The site on this Gelderlandvirus homing endonuclease posed a mixed chemical problem. It was built mostly of strands, with greasy side chains lying beside charged ones and backbone groups open to hydrogen bonding. A binder had to cover the nonpolar surface without leaving those polar groups unsatisfied.

The target sequence was: MHYGYMLVYKDKDGFELPYFESGKATIYEKFDDAVKHYEQLKTYITHILNVGKVETTIKKRRFWFDKVEMKFKKLSEIESRMNRQIMNTLSVKRVSVV

The starting design, a 94-residue minibinder, was: MRIRRRRFRQLPAPPGEETYVVIVELDDGTERIFQIIKDGEAISVNYWYYDADDEDGDLIYRPFDIDDLPFDSDDPEAAALEVAETVLDRAAQQ

The predicted pose of the binder on its target:
Amino acid sequence: MHYGYMLVYKDKDGFELPYFESGKATIYEKFDDAVKHYEQLKTYITHILNVGKVETTIKKRRFWFDKVEMKFKKLSEIESRMNRQIMNTLSVKRVSVV
Amino acid sequence: MRIRRRRFRQLPAPPGEETYVVIVELDDGTERIFQIIKDGEAISVNYWYYDADDEDGDLIYRPFDIDDLPFDSDDPEAAALEVAETVLDRAAQQ
């Protein structure tokens, strides 16, 4: 039997979920790698809760190349609550592969 | 076992794929989590659950491939639930 480690959190309804990033839940072979991801994620969530996310817009121009603009956008109330919920309940769980 | 509560959502996915999550709480209080990945006509499922008898036990991971169910992307919540119920039934037979 093989096992690994992954990040989990609890949603507002009490369900414990794998943390999905870009549609994937990473299973780490080493506990220390999962802990590293846990720490990086908490740091990132803290940052975006304080200053928001970078938002990129592409402006189309009639006779010119498209323009790429980058702006900070504060999280919505719903996004903020979800991110706080994740940060407050995030943990590393051992996973058994069957 | 019967489903007491359920949640559905769609996750971001690479082009050409669709990814959905179904979370159910069964009538025994346990939760079952299904990540359903549709790639063309191919359906794969990542299934996670906890051992009901060991609160501190591992999260158990079982992958499945489903090749005999259609997936209607125009009603993805219903389609995903049918896939999740199929996985529950097949896992119980093993």

Every structure and every verdict on binding here came from computation, and none from experiment. Each variant was made from the baseline, meaning the best design at that point. Swapped residues always belong to the binder, and the partners they touch to the target.

## Variant 1: position 58

Aspartate 58 to glutamine changed a loop residue that formed a salt bridge with target Arg94 and a hydrogen bond with Ser96. After the swap, the binder was predicted to lose affinity, so the baseline stayed. No reliable bound structure emerged, but removing the charge opposite Arg94 was a plausible cause.

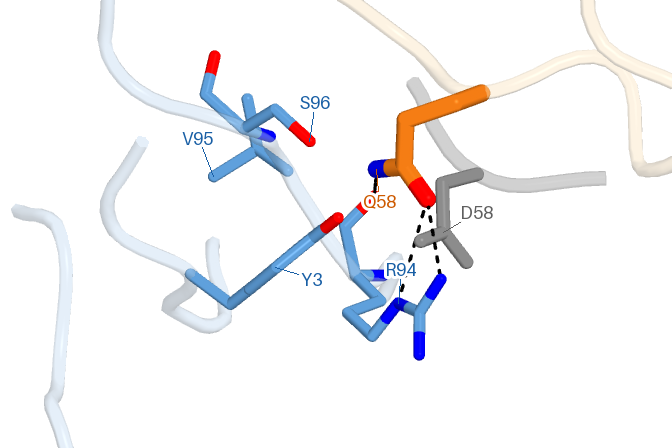
Aspartate 58 to glutamine near target Arg94 and Ser96, with the old side chain gray, the new one orange and target residues blue. Here and below, any dashes link polar atoms that lie close in one sampled model; the text goes by what most predictions agree on, which may be fewer bonds.

## Variant 2: position 23

Isoleucine 23 to tryptophan altered a second-strand residue resting against target Phe15 and Leu17. According to the prediction, this made the binder worse at holding the target, and it was dropped. The new contacts were uncertain, though the indole may have been too bulky for the space.

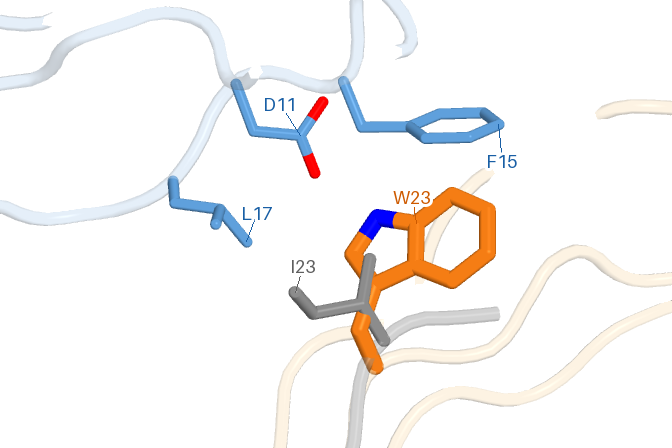
Isoleucine 23 to tryptophan, beside target Phe15 and Leu17.

## Variant 3: positions 25, 48 and 62

This variant combined glutamate 25 to isoleucine, tryptophan 48 to phenylalanine and arginine 62 to phenylalanine. Glu25 had touched target Phe15, Trp48 had covered Met6, Pro18 and Phe20, and Arg62 had leaned on Val98. Predicted affinity decreased, and the set was discarded. Without a trustworthy model of the complex, no single swap could be blamed.

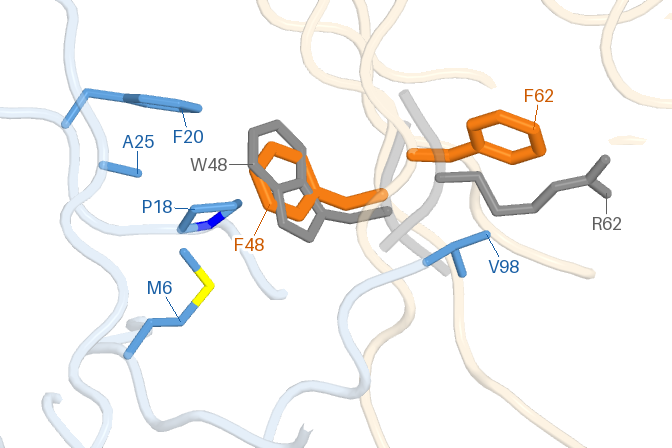
Tryptophan 48 to phenylalanine and arginine 62 to phenylalanine, with target Met6, Pro18, Phe20 and Val98.

## Variant 4: position 35

Glutamine 35 to glutamate replaced a third-strand amide that lay against target Phe20 and hydrogen-bonded to the Gly23 backbone. When this was modeled, the complex was strongly destabilized, so glutamine stayed. The geometry was unresolved, but glutamate cannot donate a hydrogen bond as the amide can, and a charge beside Phe20 was probably costly to bury.

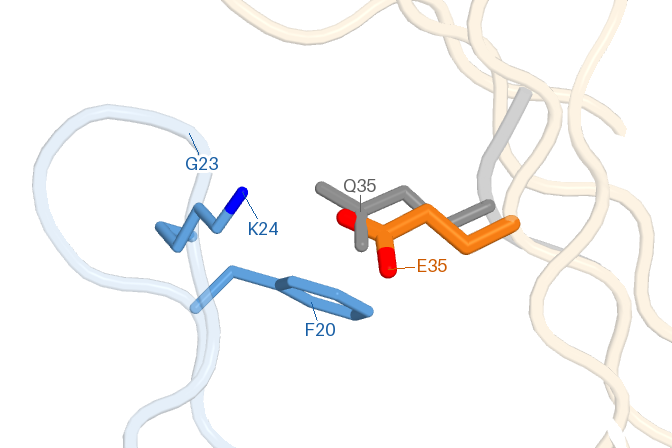
Glutamine 35 to glutamate, near target Phe20 and Gly23.

## Variant 5: positions 7, 19, 47 and 58

The swaps were arginine 7 to tyrosine, threonine 19 to alanine, tyrosine 47 to glycine and aspartate 58 to glutamate. Arg7 had paired with target Asp13 and Asp58 with Arg94, while Thr19 grazed Gly23 and Tyr47 had no lasting partner. The binder showed a predicted loss in affinity, leaving the baseline unchanged. It could not be placed confidently, so disturbed salt bridges were only one possible explanation, alongside a strand loosened by glycine.

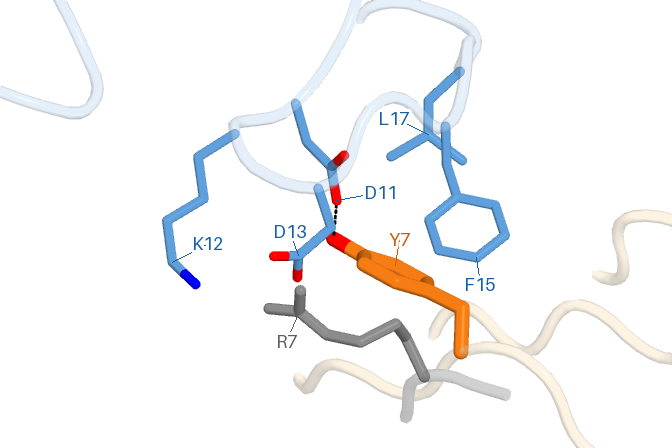
Arginine 7 to tyrosine, near target Lys12, Asp13 and Phe15.

## Variant 6: positions 55, 59 and 61

Glutamate 55 to aspartate, at a loop position with no regular contact, accompanied leucine 59 to proline and tyrosine 61 to valine. Leu59 and Tyr61, on the fifth strand, had paired backbone to backbone with target Arg94, Ser96 and Val98. The prediction made this binder far worse at holding the target, and it was set aside. No dependable structure resulted. Proline was the natural suspect, since it lacks the backbone NH used in strand pairing, but it was not tested alone.

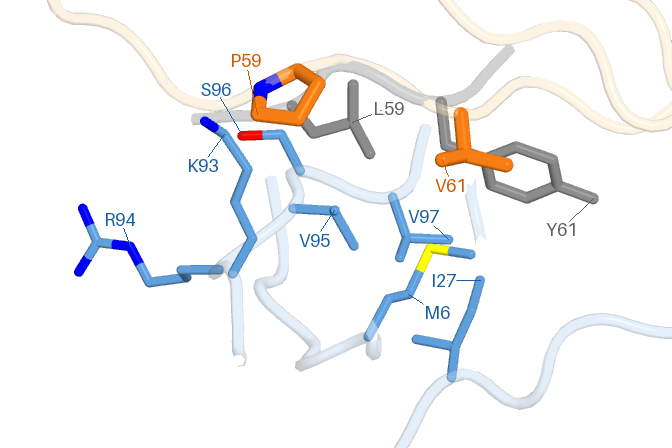
Leucine 59 to proline and tyrosine 61 to valine, along target Arg94, Val95, Ser96 and Val97.

## Variant 7: position 7

Arginine 7 to lysine changed a first-strand residue that bridged to target Asp13 and lay on Phe15, close to the like charge of Lys12. Computed affinity increased greatly, and this became the baseline. Lys7 kept the Phe15 contact and formed salt bridges with both Asp11 and Asp13, without the close approach to Lys12. That better charge match probably explained the gain. Elsewhere, binder Asp56 picked up a salt bridge with target Arg94, and binder Ile33 left Leu17.

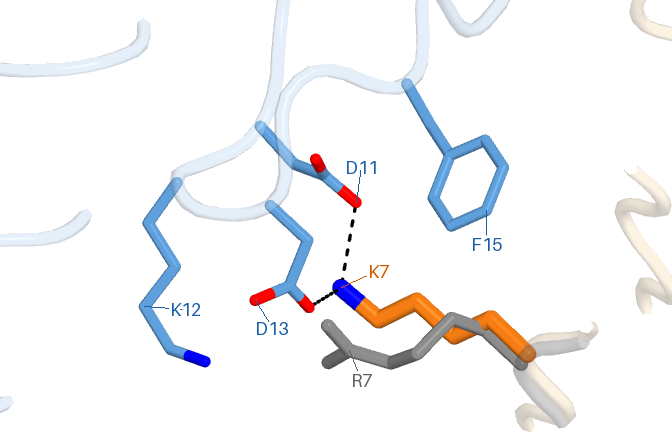
Arginine 7 to lysine, among target Asp11, Lys12, Asp13 and Phe15.

## Variant 8: position 12

Proline 12 to aspartate changed a loop residue that only brushed target Ser22 and Gly23. The modeled complex was essentially unaffected, so proline stayed. Asp12 added a backbone hydrogen bond with Gly23, but binder Lys7 now sat near target Lys12, which may have offset it.

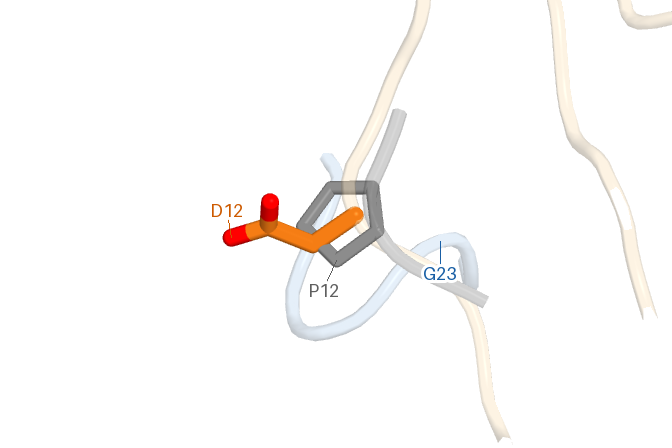
Proline 12 to aspartate, next to target Gly23.

## Variant 9: position 7

Lysine 7 to glutamate reversed the charge paired with target Asp11 and Asp13. After this swap, the binder showed a large predicted loss in affinity, and lysine was retained. Glu7 faced both acids, making repulsion the likely cause. Contacts gained elsewhere, including a salt bridge from binder Arg9 to Asp11, did not compensate.

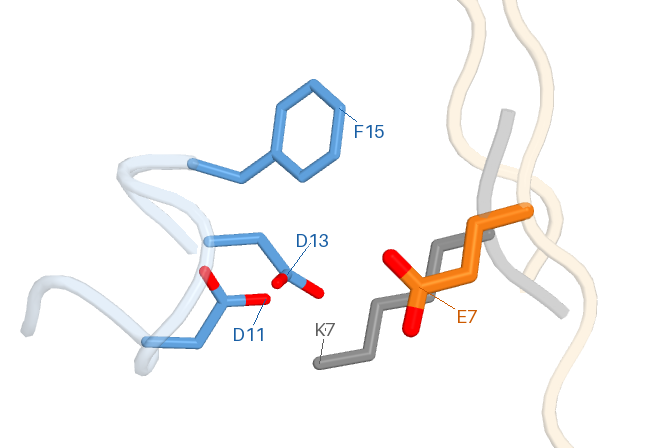
Lysine 7 to glutamate, with target Asp11, Asp13 and Phe15.

## Variant 10: position 5

Arginine 5 to glutamate replaced a first-strand residue that hydrogen-bonded to the target's Asp13 backbone and rested on Phe15. According to the prediction, the binder held the target far less well, so arginine stayed. The bound arrangement was unclear, but an acid would presumably forfeit that bond and be repelled by the nearby aspartates.

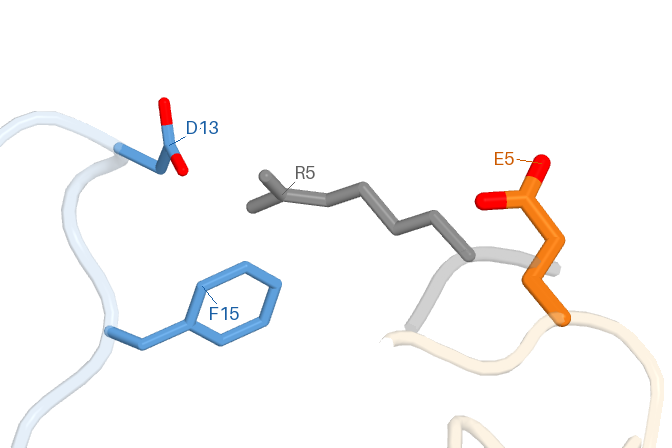
Arginine 5 to glutamate, beside target Asp13 and Phe15.

## Variant 11: positions 5, 11 and 31

Arginine 5 to histidine came with leucine 11 to methionine and glutamate 31 to glutamine. Arg5 had engaged target Asp13 and Phe15, Leu11 had touched Phe20 and Gly23, and Glu31 had met Phe15 and Glu16. Expected affinity fell sharply, and the baseline stood. His5 made no steady contact, Met11 only skimmed Phe20, and binder Arg9 lost its hydrogen bond to target Tyr9. Gln31 kept the bond to the Glu16 backbone, so the loosened first strand seemed the likelier cause.

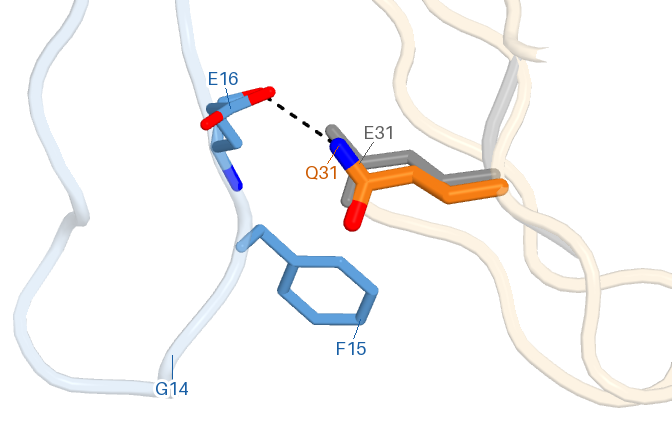
Glutamate 31 to glutamine, near target Gly14, Phe15 and Glu16.

## Variant 12: positions 7, 11, 56 and 58

This variant carried lysine 7 to arginine, leucine 11 to isoleucine, aspartate 56 to leucine and aspartate 58 to proline. Lys7 had bridged target Asp11 and Asp13, Leu11 had contacted Phe20 and Gly23, and both binder aspartates had paired with Arg94. In the model, the complex was greatly destabilized, and nothing was kept. Arg7 missed Asp11, Ile11 missed Gly23, and both bridges to Arg94 vanished, although Pro58 nestled against that strand. Binder Arg5 also lost its hydrogen bond. The missing charge pairs probably mattered together.

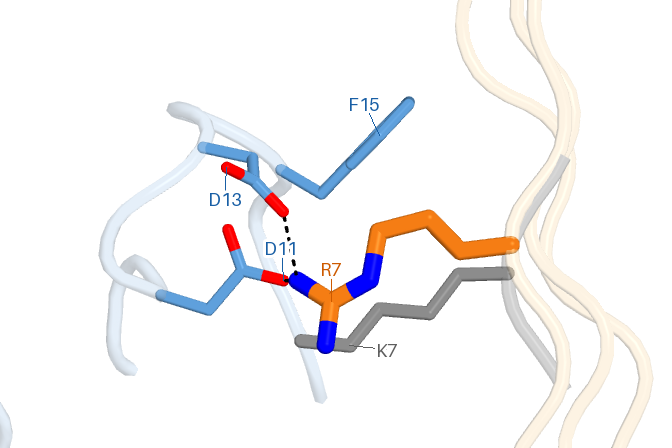
Lysine 7 to arginine, with target Asp11, Asp13 and Phe15.

## Variant 13: positions 19, 31 and 48

The swaps were threonine 19 to asparagine, glutamate 31 to glutamine and tryptophan 48 to phenylalanine. Thr19 had grazed target Gly23, Glu31 had bonded to the Glu16 backbone, and Trp48 had covered Met6, Pro18 and Phe20. The binder showed a predicted gain in affinity, and all three entered the baseline.

Asn19 hydrogen-bonded to the Gly23 backbone, Gln31 reached the backbones of both Gly14 and Glu16, and Phe48 kept Met6 and Pro18. The added hydrogen bonds may have driven the gain, though no swap was isolated. Gln31 and Phe48 had each appeared in a losing variant, a reminder that a group's result says little about each member.

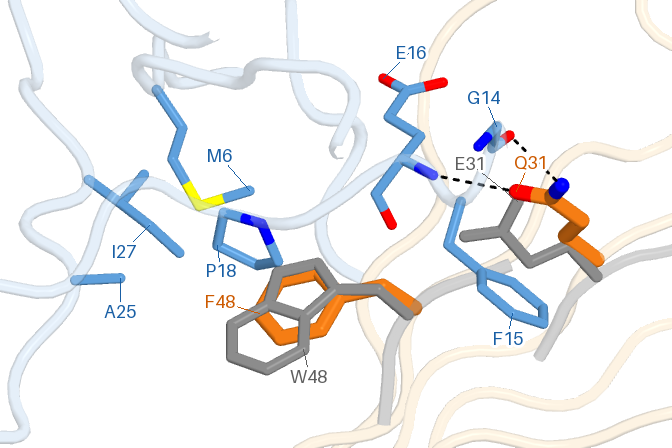
Glutamate 31 to glutamine and tryptophan 48 to phenylalanine, with target Met6, Gly14, Glu16 and Pro18.

## Variant 14: positions 11, 25 and 62

Leucine 11 to methionine joined glutamate 25 to leucine and arginine 62 to lysine. Leu11 had lain against target Phe20 and Gly23, Glu25 had by now only brushed Phe15, and Arg62 had touched Val98. The prediction made the binder worse at holding the target, so the baseline stayed. Met11 kept only Phe20, while the other two positions held their contacts. Binder Arg5, Arg9 and Gln31 lost hydrogen bonds to target Asp13, Tyr9 and Gly14, respectively, suggesting a shift in how the binder sat.

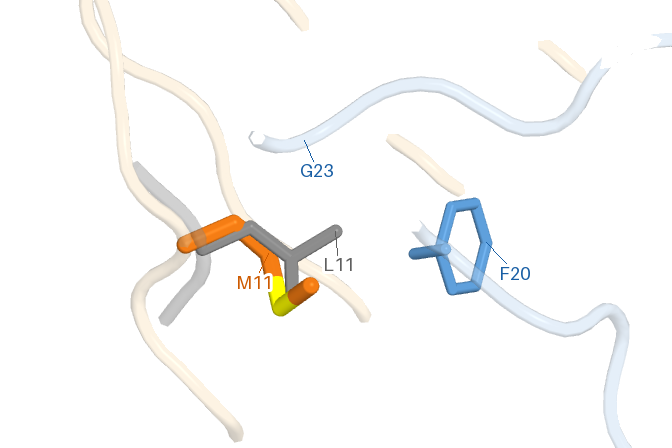
Leucine 11 to methionine, near target Phe20 and Gly23.

## Variant 15: positions 21, 23, 24 and 34

Valine 21 to leucine, isoleucine 23 to alanine and valine 24 to threonine changed the second strand, and phenylalanine 34 to leucine the third. Val21 had touched target Phe20, Ile23 had covered Phe15 and Leu17, Val24 had grazed Phe15, and Phe34 had no consistent partner. Predicted affinity increased, and all four were carried forward.

Leu21 spanned Leu17 and Phe20, Ala23 kept only Phe15, and contacts at the other two positions were unchanged. Binder Ile33 traded target Pro18 for Leu17 and binder Leu59 gained Val95, while binder Arg9 and Leu11 let go of Tyr9 and Gly23. Enlarging one side chain while shrinking its neighbor may have improved the fit, but the credit belonged to the set.

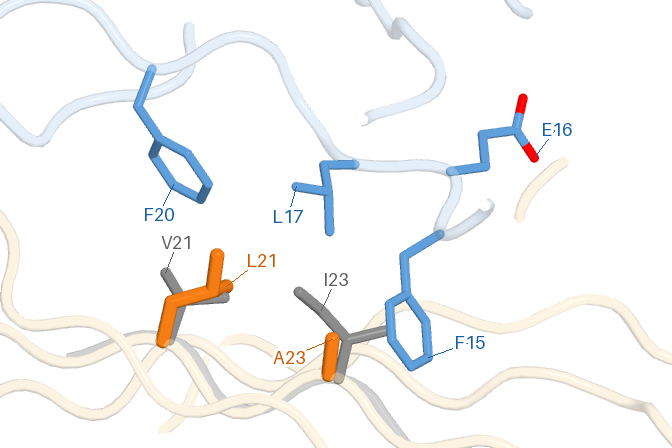
Valine 21 to leucine and isoleucine 23 to alanine, against target Phe15, Leu17 and Phe20.

## Variant 16: position 61

Tyrosine 61 to leucine replaced a residue whose side chain met target Ile27 and Val97 and whose backbone paired with Ser96 and Val98. When it was modeled, the complex was about as stable as before, and tyrosine stayed. Leu61 lost the packing but kept the pairing, suggesting that the backbone mattered more than the ring.

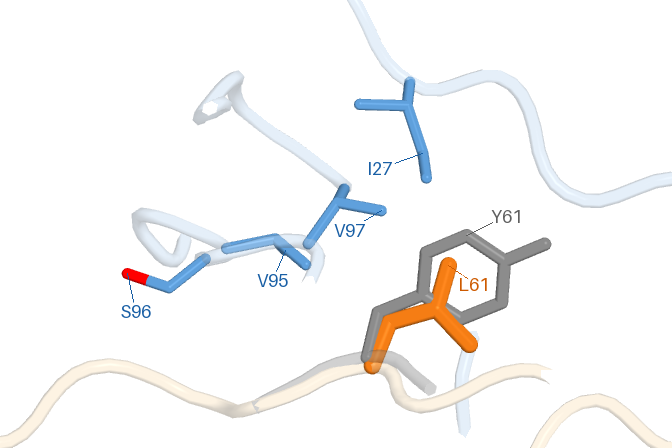
Tyrosine 61 to leucine, near target Ile27, Ser96 and Val97.

## What the predictions favored

The best design was variant 15, which also carried the swaps from variants 7 and 13 and was predicted to bind far better than the start, with a confidently modeled interface.

Its sequence was: MRIRRRKFRQLPAPPGEENYLVATELDDGTQRILQIIKDGEAISVNYFYYDADDEDGDLIYRPFDIDDLPFDSDDPEAAALEVAETVLDRAAQQ

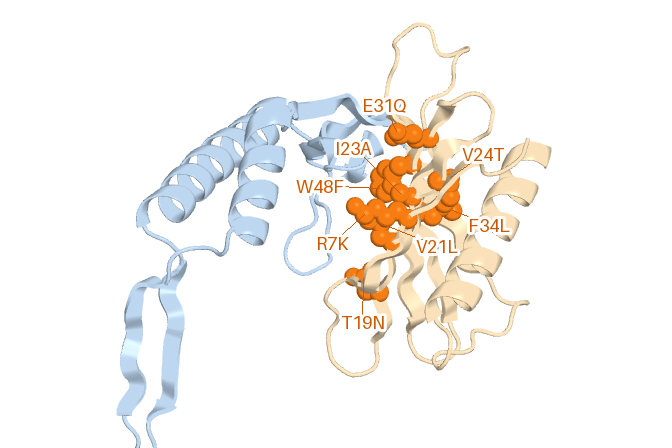
The final complex, with the target pale blue, the binder pale orange and side chains that differ from the start as orange spheres.

The predictions favored positive charge facing target Asp11 and Asp13, with arginine at binder position 5 and lysine at 7. Opposite target Arg94 they favored aspartate at 58, and less certainly at 56. Neutral amides suited the target's exposed backbone, most clearly glutamine at 35, with Asn19 and Gln31 supported only as part of a group.

Over target Met6, Phe15, Leu17, Pro18 and Phe20, the preferred binder surface was nonpolar: leucines at 11 and 21, alanine at 23, isoleucine at 33 and phenylalanine at 48. Positions 59 and 61 appeared to need residues able to pair with the target's terminal strand. The changes to avoid were acids at 5, 7 or 35, tryptophan at 23 and, probably, proline in that pairing strand.